# Mutating a minibinder against a death-on-curing family toxin

The site posed a problem of mixed chemistry. Its helices and flanking loops carried glutamine, asparagine and a few charged residues, interspersed with hydrophobic side chains. Any partner covering such a surface has to compete with water for the polar groups while fitting the nonpolar ones between them. The target was a death-on-curing family toxin from a type II toxin-antitoxin system of Plesiomonas shigelloides, and the starting design was a 93-residue minibinder.

Target sequence: MIYLEKDEIVKVNNQVTGHAVIINAGALDNAVEGPQRTFSGHEIYPTLPGKVYALALPIAQNHPFADGNKRTATISVNQFLQLNGHFVSQDDQAILIDNINNLADENPIEEDDFIEAVGDIIQPNGV

Starting binder sequence: MRRVTIYERIDKEDGKVIYLNIAPFRIGDKFFVMILAFSGDELKNAILSFDVGEDLSEIERKLRKVLKEVGKLSDEEARKIVRKVIEALEDLL

The two are predicted to dock like this:
Amino acid sequence: MIYLEKDEIVKVNNQVTGHAVIINAGALDNAVEGPQRTFSGHEIYPTLPGKVYALALPIAQNHPFADGNKRTATISVNQFLQLNGHFVSQDDQAILIDNINNLADENPIEEDDFIEAVGDIIQPNGV
Amino acid sequence: MRRVTIYERIDKEDGKVIYLNIAPFRIGDKFFVMILAFSGDELKNAILSFDVGEDLSEIERKLRKVLKEVGKLSDEEARKIVRKVIEALEDLL
Repeated sequence: MIYLEKDEIVKVNNQVTGHAVIINAGALDNAVEGPQRTFSGHEIYPTLPGKVYALALPIAQNHPFADGNKRTATISVNQFLQLNGHFVSQDDQAILIDNINNLADENPIEEDDFIEAVGDIIQPNGV
Repeated sequence: MRRVTIYERIDKEDGKVIYLNIAPFRIGDKFFVMILAFSGDELKNAILSFDVGEDLSEIERKLRKVLKEVGKLSDEEARKIVRKVIEALEDLL
């Protein structure tokens, strides 16, 4: 499993806003660390859709940046999937975007529902 | 595995800006090149794999074709980016 580095997420935000401004460093740290976090030697998020949830949630909901958090989450998820030999088809990008946006709703999509929806649209590459 | 993500910005004549995030890397006897192209809310992706023993001129040609399609790049724009990708793959040999 290949995980995004902090500077990769910051660069994506800089691309979409023109000037990245970090307003919540803890949320950014959680996005970097969450997908690989363990408890008692076991991954909290052992599946790829679960790791996508752990990456996207802090960015979309807790706003590490002053602007562009939803776009940053979407692009960072696509980059993370590709680094791990997976992708979301062009036709399914709208589904991914909607689920990431729903993480930031007043009544956010539940973890299990997000993981199921993303799991249904992730495809392995080279098949 | 080692990776270096290439970040490119292409300013089009109509004022549109296209961003490319390109991740070349190696796993065993295969190269992988992963391409994200985005502008505003539109996002496109492509993933290519090559045998490490494949001729670099053929890898260059295939990369240029995909970059032109995915990023809607001119031939000149694509050639500049492909040169950087090929250099990164050569560093992985």

All structures and binding effects described here were computed, and none was measured. Each mutant was made from the incumbent, the best design up to that point, and compared with it.

## 1. Leu43→Ile

The model suggested that Leu43→Ile left affinity for the target higher than before. On binder strand 4, leucine had packed against target Asn78 and made a backbone hydrogen bond to Gln90. Isoleucine kept these contacts and also reached target Ile75 and Gln93, although binder Leu36 lost its packing against target Gln82. Branching closer to the backbone probably placed the same hydrocarbon bulk more snugly. The mutant became the incumbent.

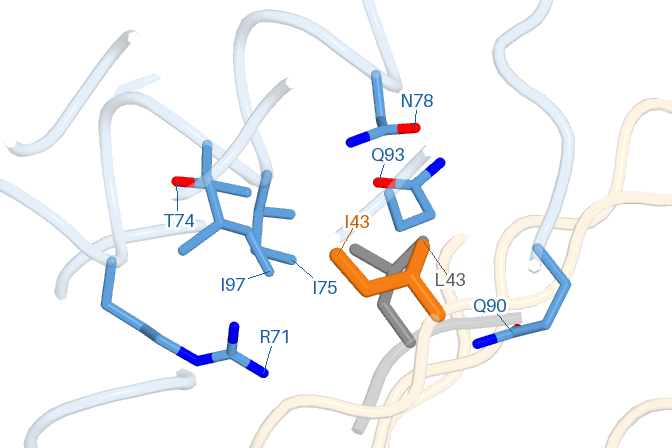
Leu43→Ile, with the old side chain gray, the new one orange, and target residues including Ile75, Asn78, Gln90 and Gln93 blue. In every panel, a dashed line is a polar contact in that particular model; only those that persist from model to model count as bonds in the text.

## 2. Gly71→Ala

The Gly71→Ala mutant was annotated as preserving predicted affinity. This position in binder helix 1 had no lasting contact with the target, with or without the added methyl group. Gly71 was retained.

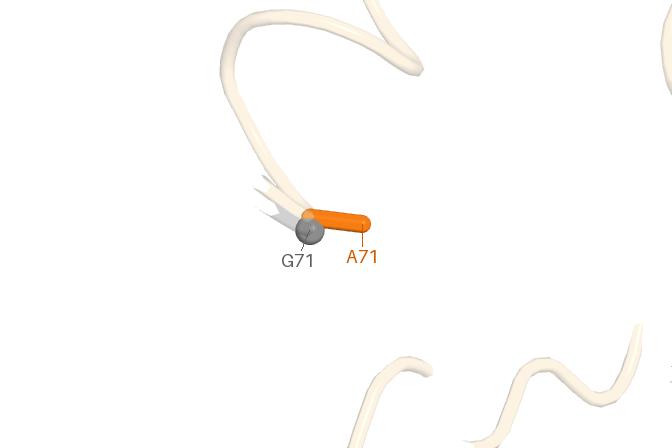
Gly71→Ala, with no target residue near enough to draw.

## 3. Met34→Tyr

Met34→Tyr made little difference to predicted binding. Methionine, on binder strand 3, had rested against target Gln82, and tyrosine touched Leu83 as well. The aromatic ring was apparently accommodated, but its wider contact brought no advantage, and the incumbent stood.

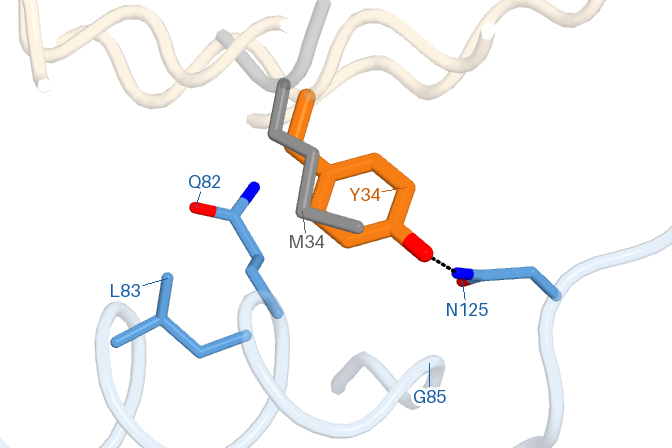
Met34→Tyr beside target Gln82, Leu83, Gly85 and Asn125.

## 4. Met34→Ile

With Met34→Ile, the binder was expected to bind the target about as before. Isoleucine also packed against target Gln82 and Leu83. Elsewhere, binder Lys44 came to rest on target Gln90, while binder Ile43 lost its backbone hydrogen bond to that residue. Position 34 seemed to accept largely hydrophobic side chains of quite different shapes. Methionine stayed.

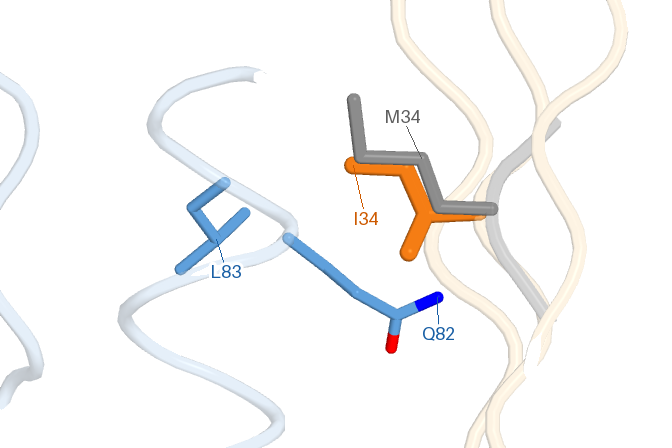
Met34→Ile beside target Gln82 and Leu83.

## 5. Ile35→Gln

By the model's reckoning, Ile35→Gln gave a weaker binder than the incumbent. This strand 3 residue hydrogen-bonded to target Gln82 through its backbone both before and after, so the contacts did not explain the loss. Isoleucine may have supported the binder's own sheet better than a flexible, polar glutamine. The mutation was dropped.

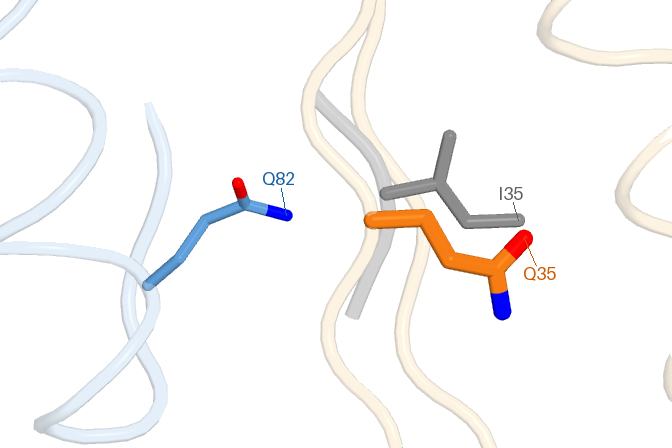
Ile35→Gln with target Gln82.

## 6. Ile43→Asp

The model suggested that Ile43→Asp left affinity far lower than before. Isoleucine had packed against target Ile75, Asn78 and Gln93, with a backbone hydrogen bond to Gln90. The mutant could not be placed reliably on the target, so its contacts were unknown. A plausible cause was the cost of stripping water from a carboxylate where hydrocarbon had fitted. Ile43 was kept.

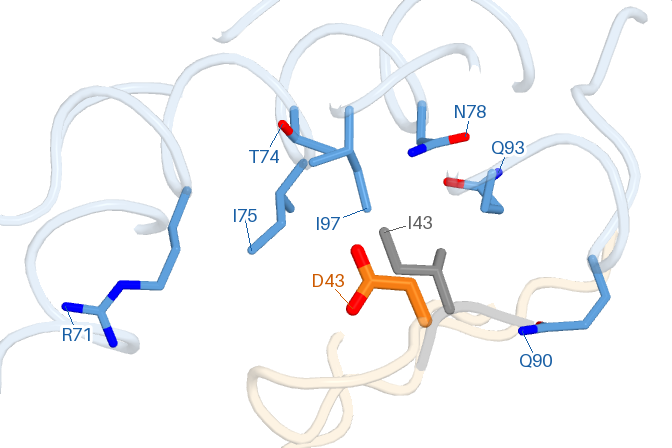
Ile43→Asp, shown with target residues including Arg71, Ile75, Asn78 and Gln93.

## 7. Tyr7→Phe, Glu8→Gly and Ile43→Leu

The mutant combining Tyr7→Phe, Glu8→Gly and Ile43→Leu was annotated as sharply lowering predicted affinity. On binder strand 1, Phe7 still lay against target Lys11 and Gln15 but lacked the hydroxyl that had bonded to Gln79. Binder residue 8 only grazed target Gln15 in either form, though glycine may have loosened the strand.

Binder Leu43 kept the contacts with target Gln90 and Gln93 but lost Ile75 and Asn78. New packing of binder Asn21 on target Gln79, and of binder Leu36 on target Gln82, did not compensate. Leucine had already compared poorly with isoleucine in mutant 1, but each mutation's share of this loss could not be separated. None was carried forward.

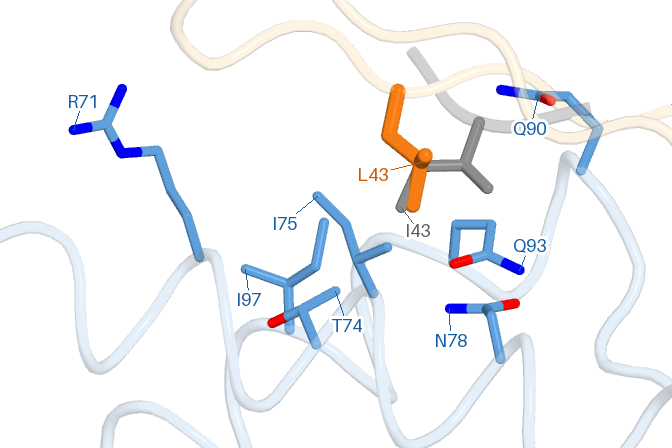
The Ile43→Leu mutation among target residues including Ile75, Asn78, Gln90 and Gln93.

## 8. Leu36→Ala

Leu36→Ala made predicted binding much weaker. From binder strand 3, leucine had lain against Asn78 and Gln79 on a target helix, and with alanine no dependable arrangement of the complex emerged. Even polar residues offer surface to pack against, and a methyl group was probably too short to reach it. Leu36 remained.

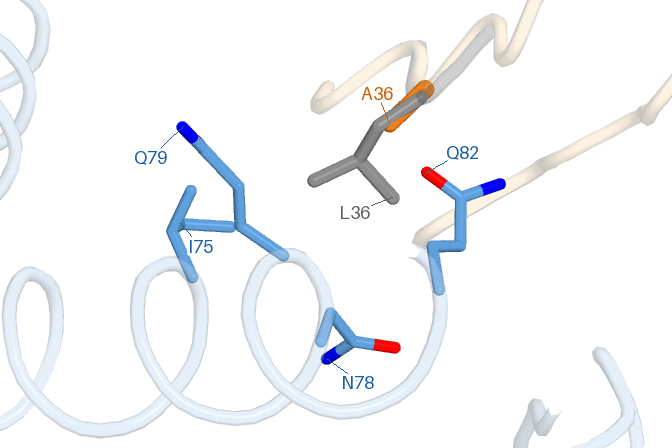
Leu36→Ala, overlaid on the incumbent's pose, with target Ile75, Asn78, Gln79 and Gln82.

## 9. Ala46→Glu

Carrying Ala46→Glu, the binder was predicted to engage the target much as before. Both residues at this strand 4 position merely brushed target Gln82, so the new charge apparently found no partner. Binder Phe38 lost its packing against target Gln15 without evident cost. The incumbent was unchanged.

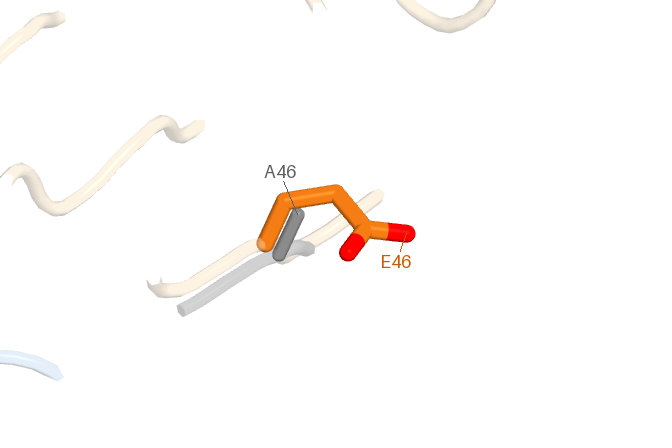
Ala46→Glu, with no target residue within drawing range.

## 10. Phe25→Leu

By the model's reckoning, the Phe25→Leu mutant was a stronger binder than the incumbent. Phenylalanine, on binder strand 2, had made no consistent target contact, and leucine only skimmed target Ile2 and Leu83. Such light contact hardly explained the gain, though the smaller side chain may have let nearby parts of the binder settle better. This mutant, carrying Leu25 and Ile43, became the incumbent.

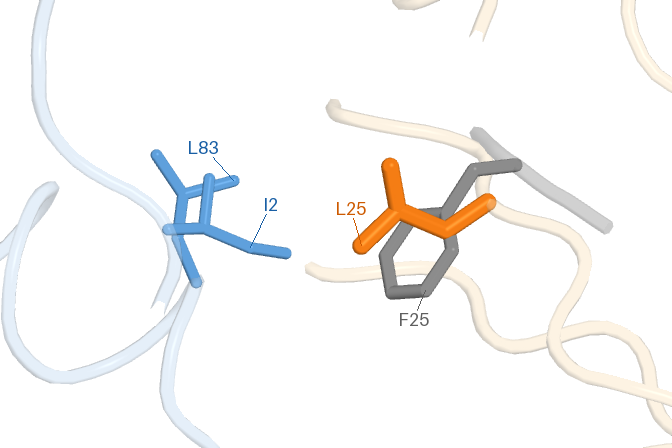
Phe25→Leu near target Ile2 and Leu83.

## 11. Arg3→Ser

The model suggested that Arg3→Ser lowered affinity for the target. From a binder loop, arginine had packed against target Ile2 and Leu83, hydrogen-bonded to the backbone of target Tyr3, and formed salt bridges with target Glu5 and Glu8. Serine, short and uncharged, held none of these contacts. Binder Arg2 took over the packing and the bridge to target Glu8, which may have softened the loss. Arg3 was retained.

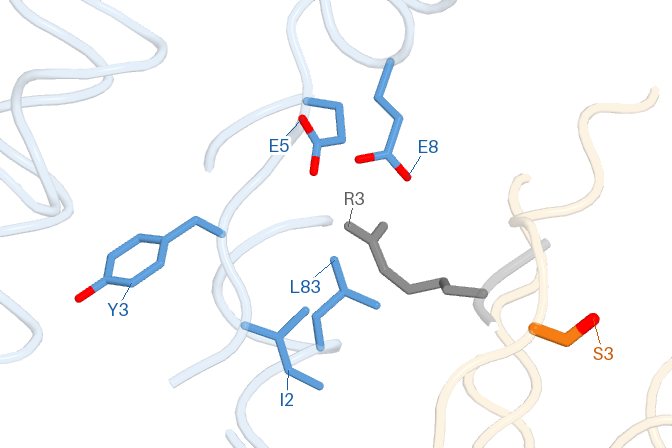
Arg3→Ser with target Ile2, Tyr3, Glu5, Glu8 and Leu83.

## 12. Lys44→Arg

Lys44→Arg was annotated as affinity-preserving in the prediction. The exchange kept a positive charge on binder strand 4, and either side chain made only glancing contact with target Gln90. Binder Tyr7 gained packing against target Gln15 to no clear benefit, and the incumbent stood.

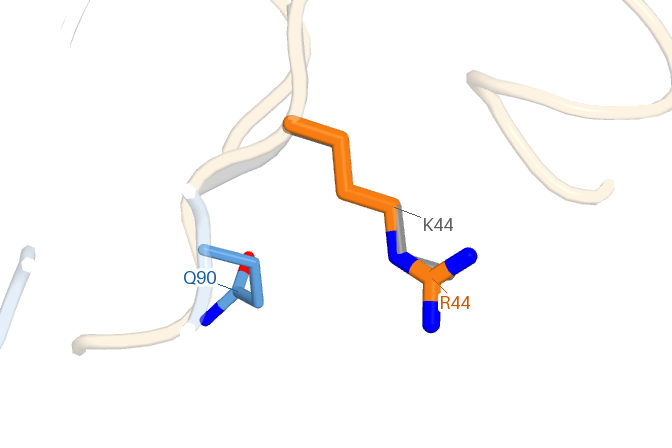
Lys44→Arg near target Gln90.

## 13. Ile43→Thr

Ile43→Thr made computed binding far weaker. Threonine still touched target Gln93 and made a backbone hydrogen bond to Gln90, but the packing against Ile75 and Asn78 disappeared. Binder Tyr7 again picked up target Gln15. Because threonine shares isoleucine's β-branching, the position appeared to need hydrophobic bulk as well as shape. Ile43 stayed.

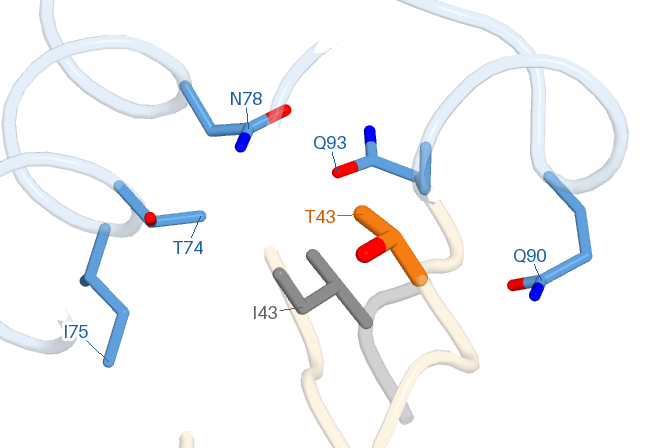
Ile43→Thr among target Thr74, Ile75, Asn78, Gln90 and Gln93.

## 14. Tyr19→Asn, Phe38→Tyr and Ile47→Ala

With Tyr19→Asn, Phe38→Tyr and Ile47→Ala together, the binder was predicted to bind the target far more readily. On binder strand 2, Asn19 still packed against target Gln15 but gave up tyrosine's hydrogen bond to its backbone. On strand 3, Tyr38 kept phenylalanine's contacts with target Gln15 and Ile75, added Val16, and hydrogen-bonded to Gln15. On strand 4, Ala47 stayed against target Asn125 and exchanged Gln82 for Val127.

Binder Phe32 also reached target Val127, and binder Tyr7 regained its hydrogen bond to target Gln79. The smaller residues may have let the sheet seat more closely while the new hydroxyl found a polar partner, but no mutation was tested alone. All three were carried into the new incumbent.

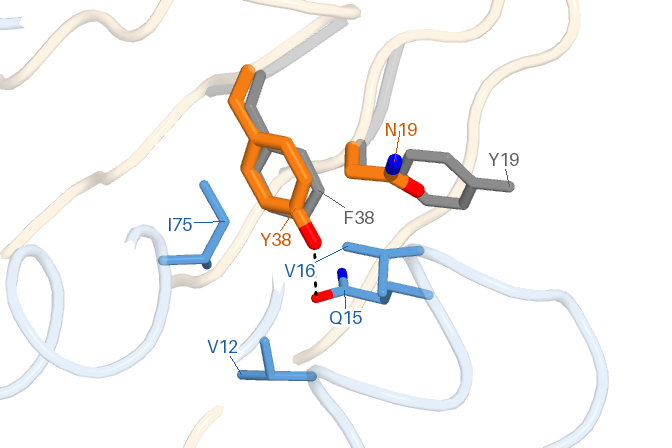
Phe38→Tyr and Tyr19→Asn with target Val12, Gln15, Val16 and Ile75.

## 15. Glu42→Met

By the model's reckoning, the Glu42→Met mutant was about as good a binder as the incumbent. Whether charged or hydrophobic, this strand 4 residue scarcely met target Gln90, which suggested a peripheral role. Glu42 was kept.

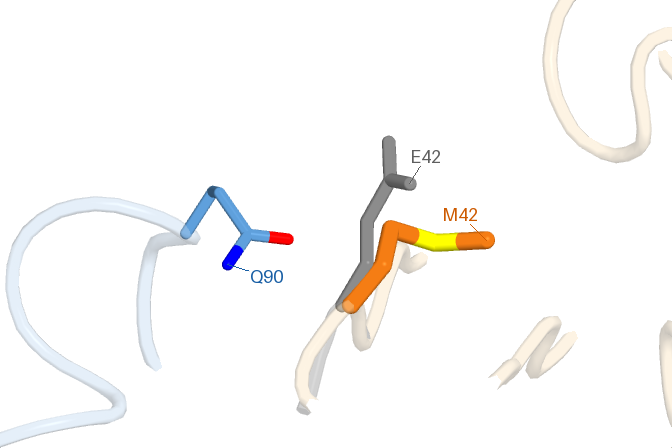
Glu42→Met near target Gln90.

## 16. Met34→Asn

The model suggested that Met34→Asn left affinity much lower than before. Like methionine, asparagine packed against target Gln82, and it added hydrogen bonds to that residue's backbone and to target Asn125. Binder Phe32 shifted from target Val127 to Asn125, binder Leu36 reached target Ile75, and the backbone of binder Asn45 bonded to target Gln90.

However, the hydrogen bonds from binder Thr5 to target Glu8 and from the backbone of binder Ile35 to target Gln82 were lost. Since methionine, tyrosine and isoleucine had all been tolerated, burying a small amide probably cost more than its new bonds repaid. The mutation was dropped.

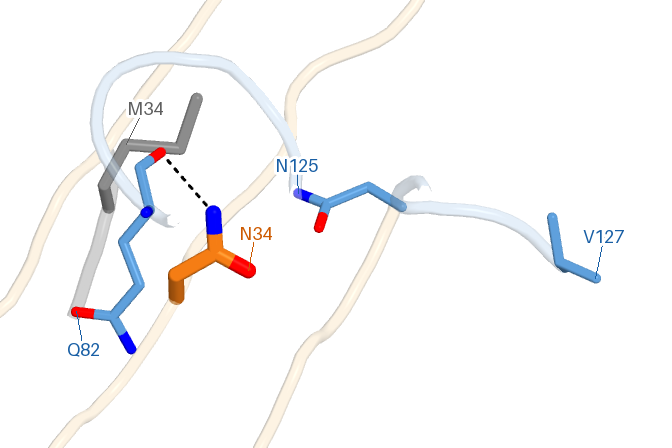
Met34→Asn with target Gln82, Asn125 and Val127.

## The final design

The best design overall was mutant 14, predicted to bind far better than the start and modelled with a confident interface. It carried Tyr19→Asn, Phe25→Leu, Phe38→Tyr, Leu43→Ile and Ile47→Ala.

Final binder sequence: MRRVTIYERIDKEDGKVINLNIAPLRIGDKFFVMILAYSGDEIKNAALSFDVGEDLSEIERKLRKVLKEVGKLSDEEARKIVRKVIEALEDLL

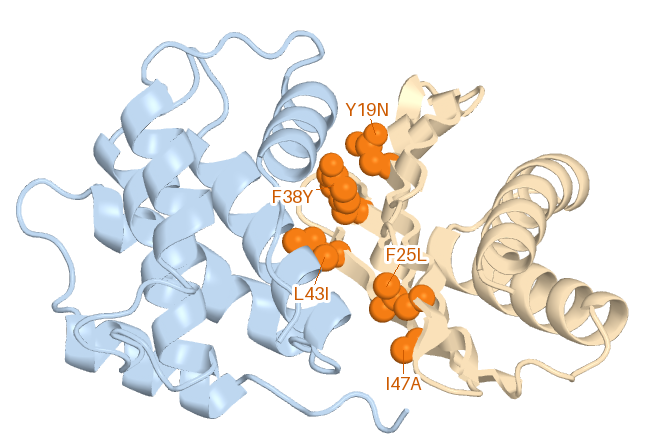
The whole final complex, with the target pale blue, the binder pale orange, and side chains that differ from the start as orange spheres.

## What the target wanted from a binder

The predictions favored a sheet that laid hydrophobic side chains against this rather polar surface. Binder position 43 did best with isoleucine, against target Ile75 and Gln93. Binder position 36 appeared to need leucine's bulk against target Asn78 and Gln79, while position 34 accepted methionine, isoleucine or tyrosine over target Gln82.

Around this core, the predictions favored a long, positive binder Arg3 reaching target Glu8, along with binder Leu25 and Ile35, whose value may have been indirect. Binder Asn19, Tyr38 and Ala47 were favored as a set. In the final model, binder Tyr7, Asn21 and Tyr38 supplied hydrogen bonds to the target's Gln15 and Gln79 patch.

Mutations at binder positions 42, 44, 46 and 71 changed little. The predictions argued against cutting back Arg3 or Leu36, against glutamine at 35, and against small polar residues at 34 or 43, even where they brought new hydrogen bonds.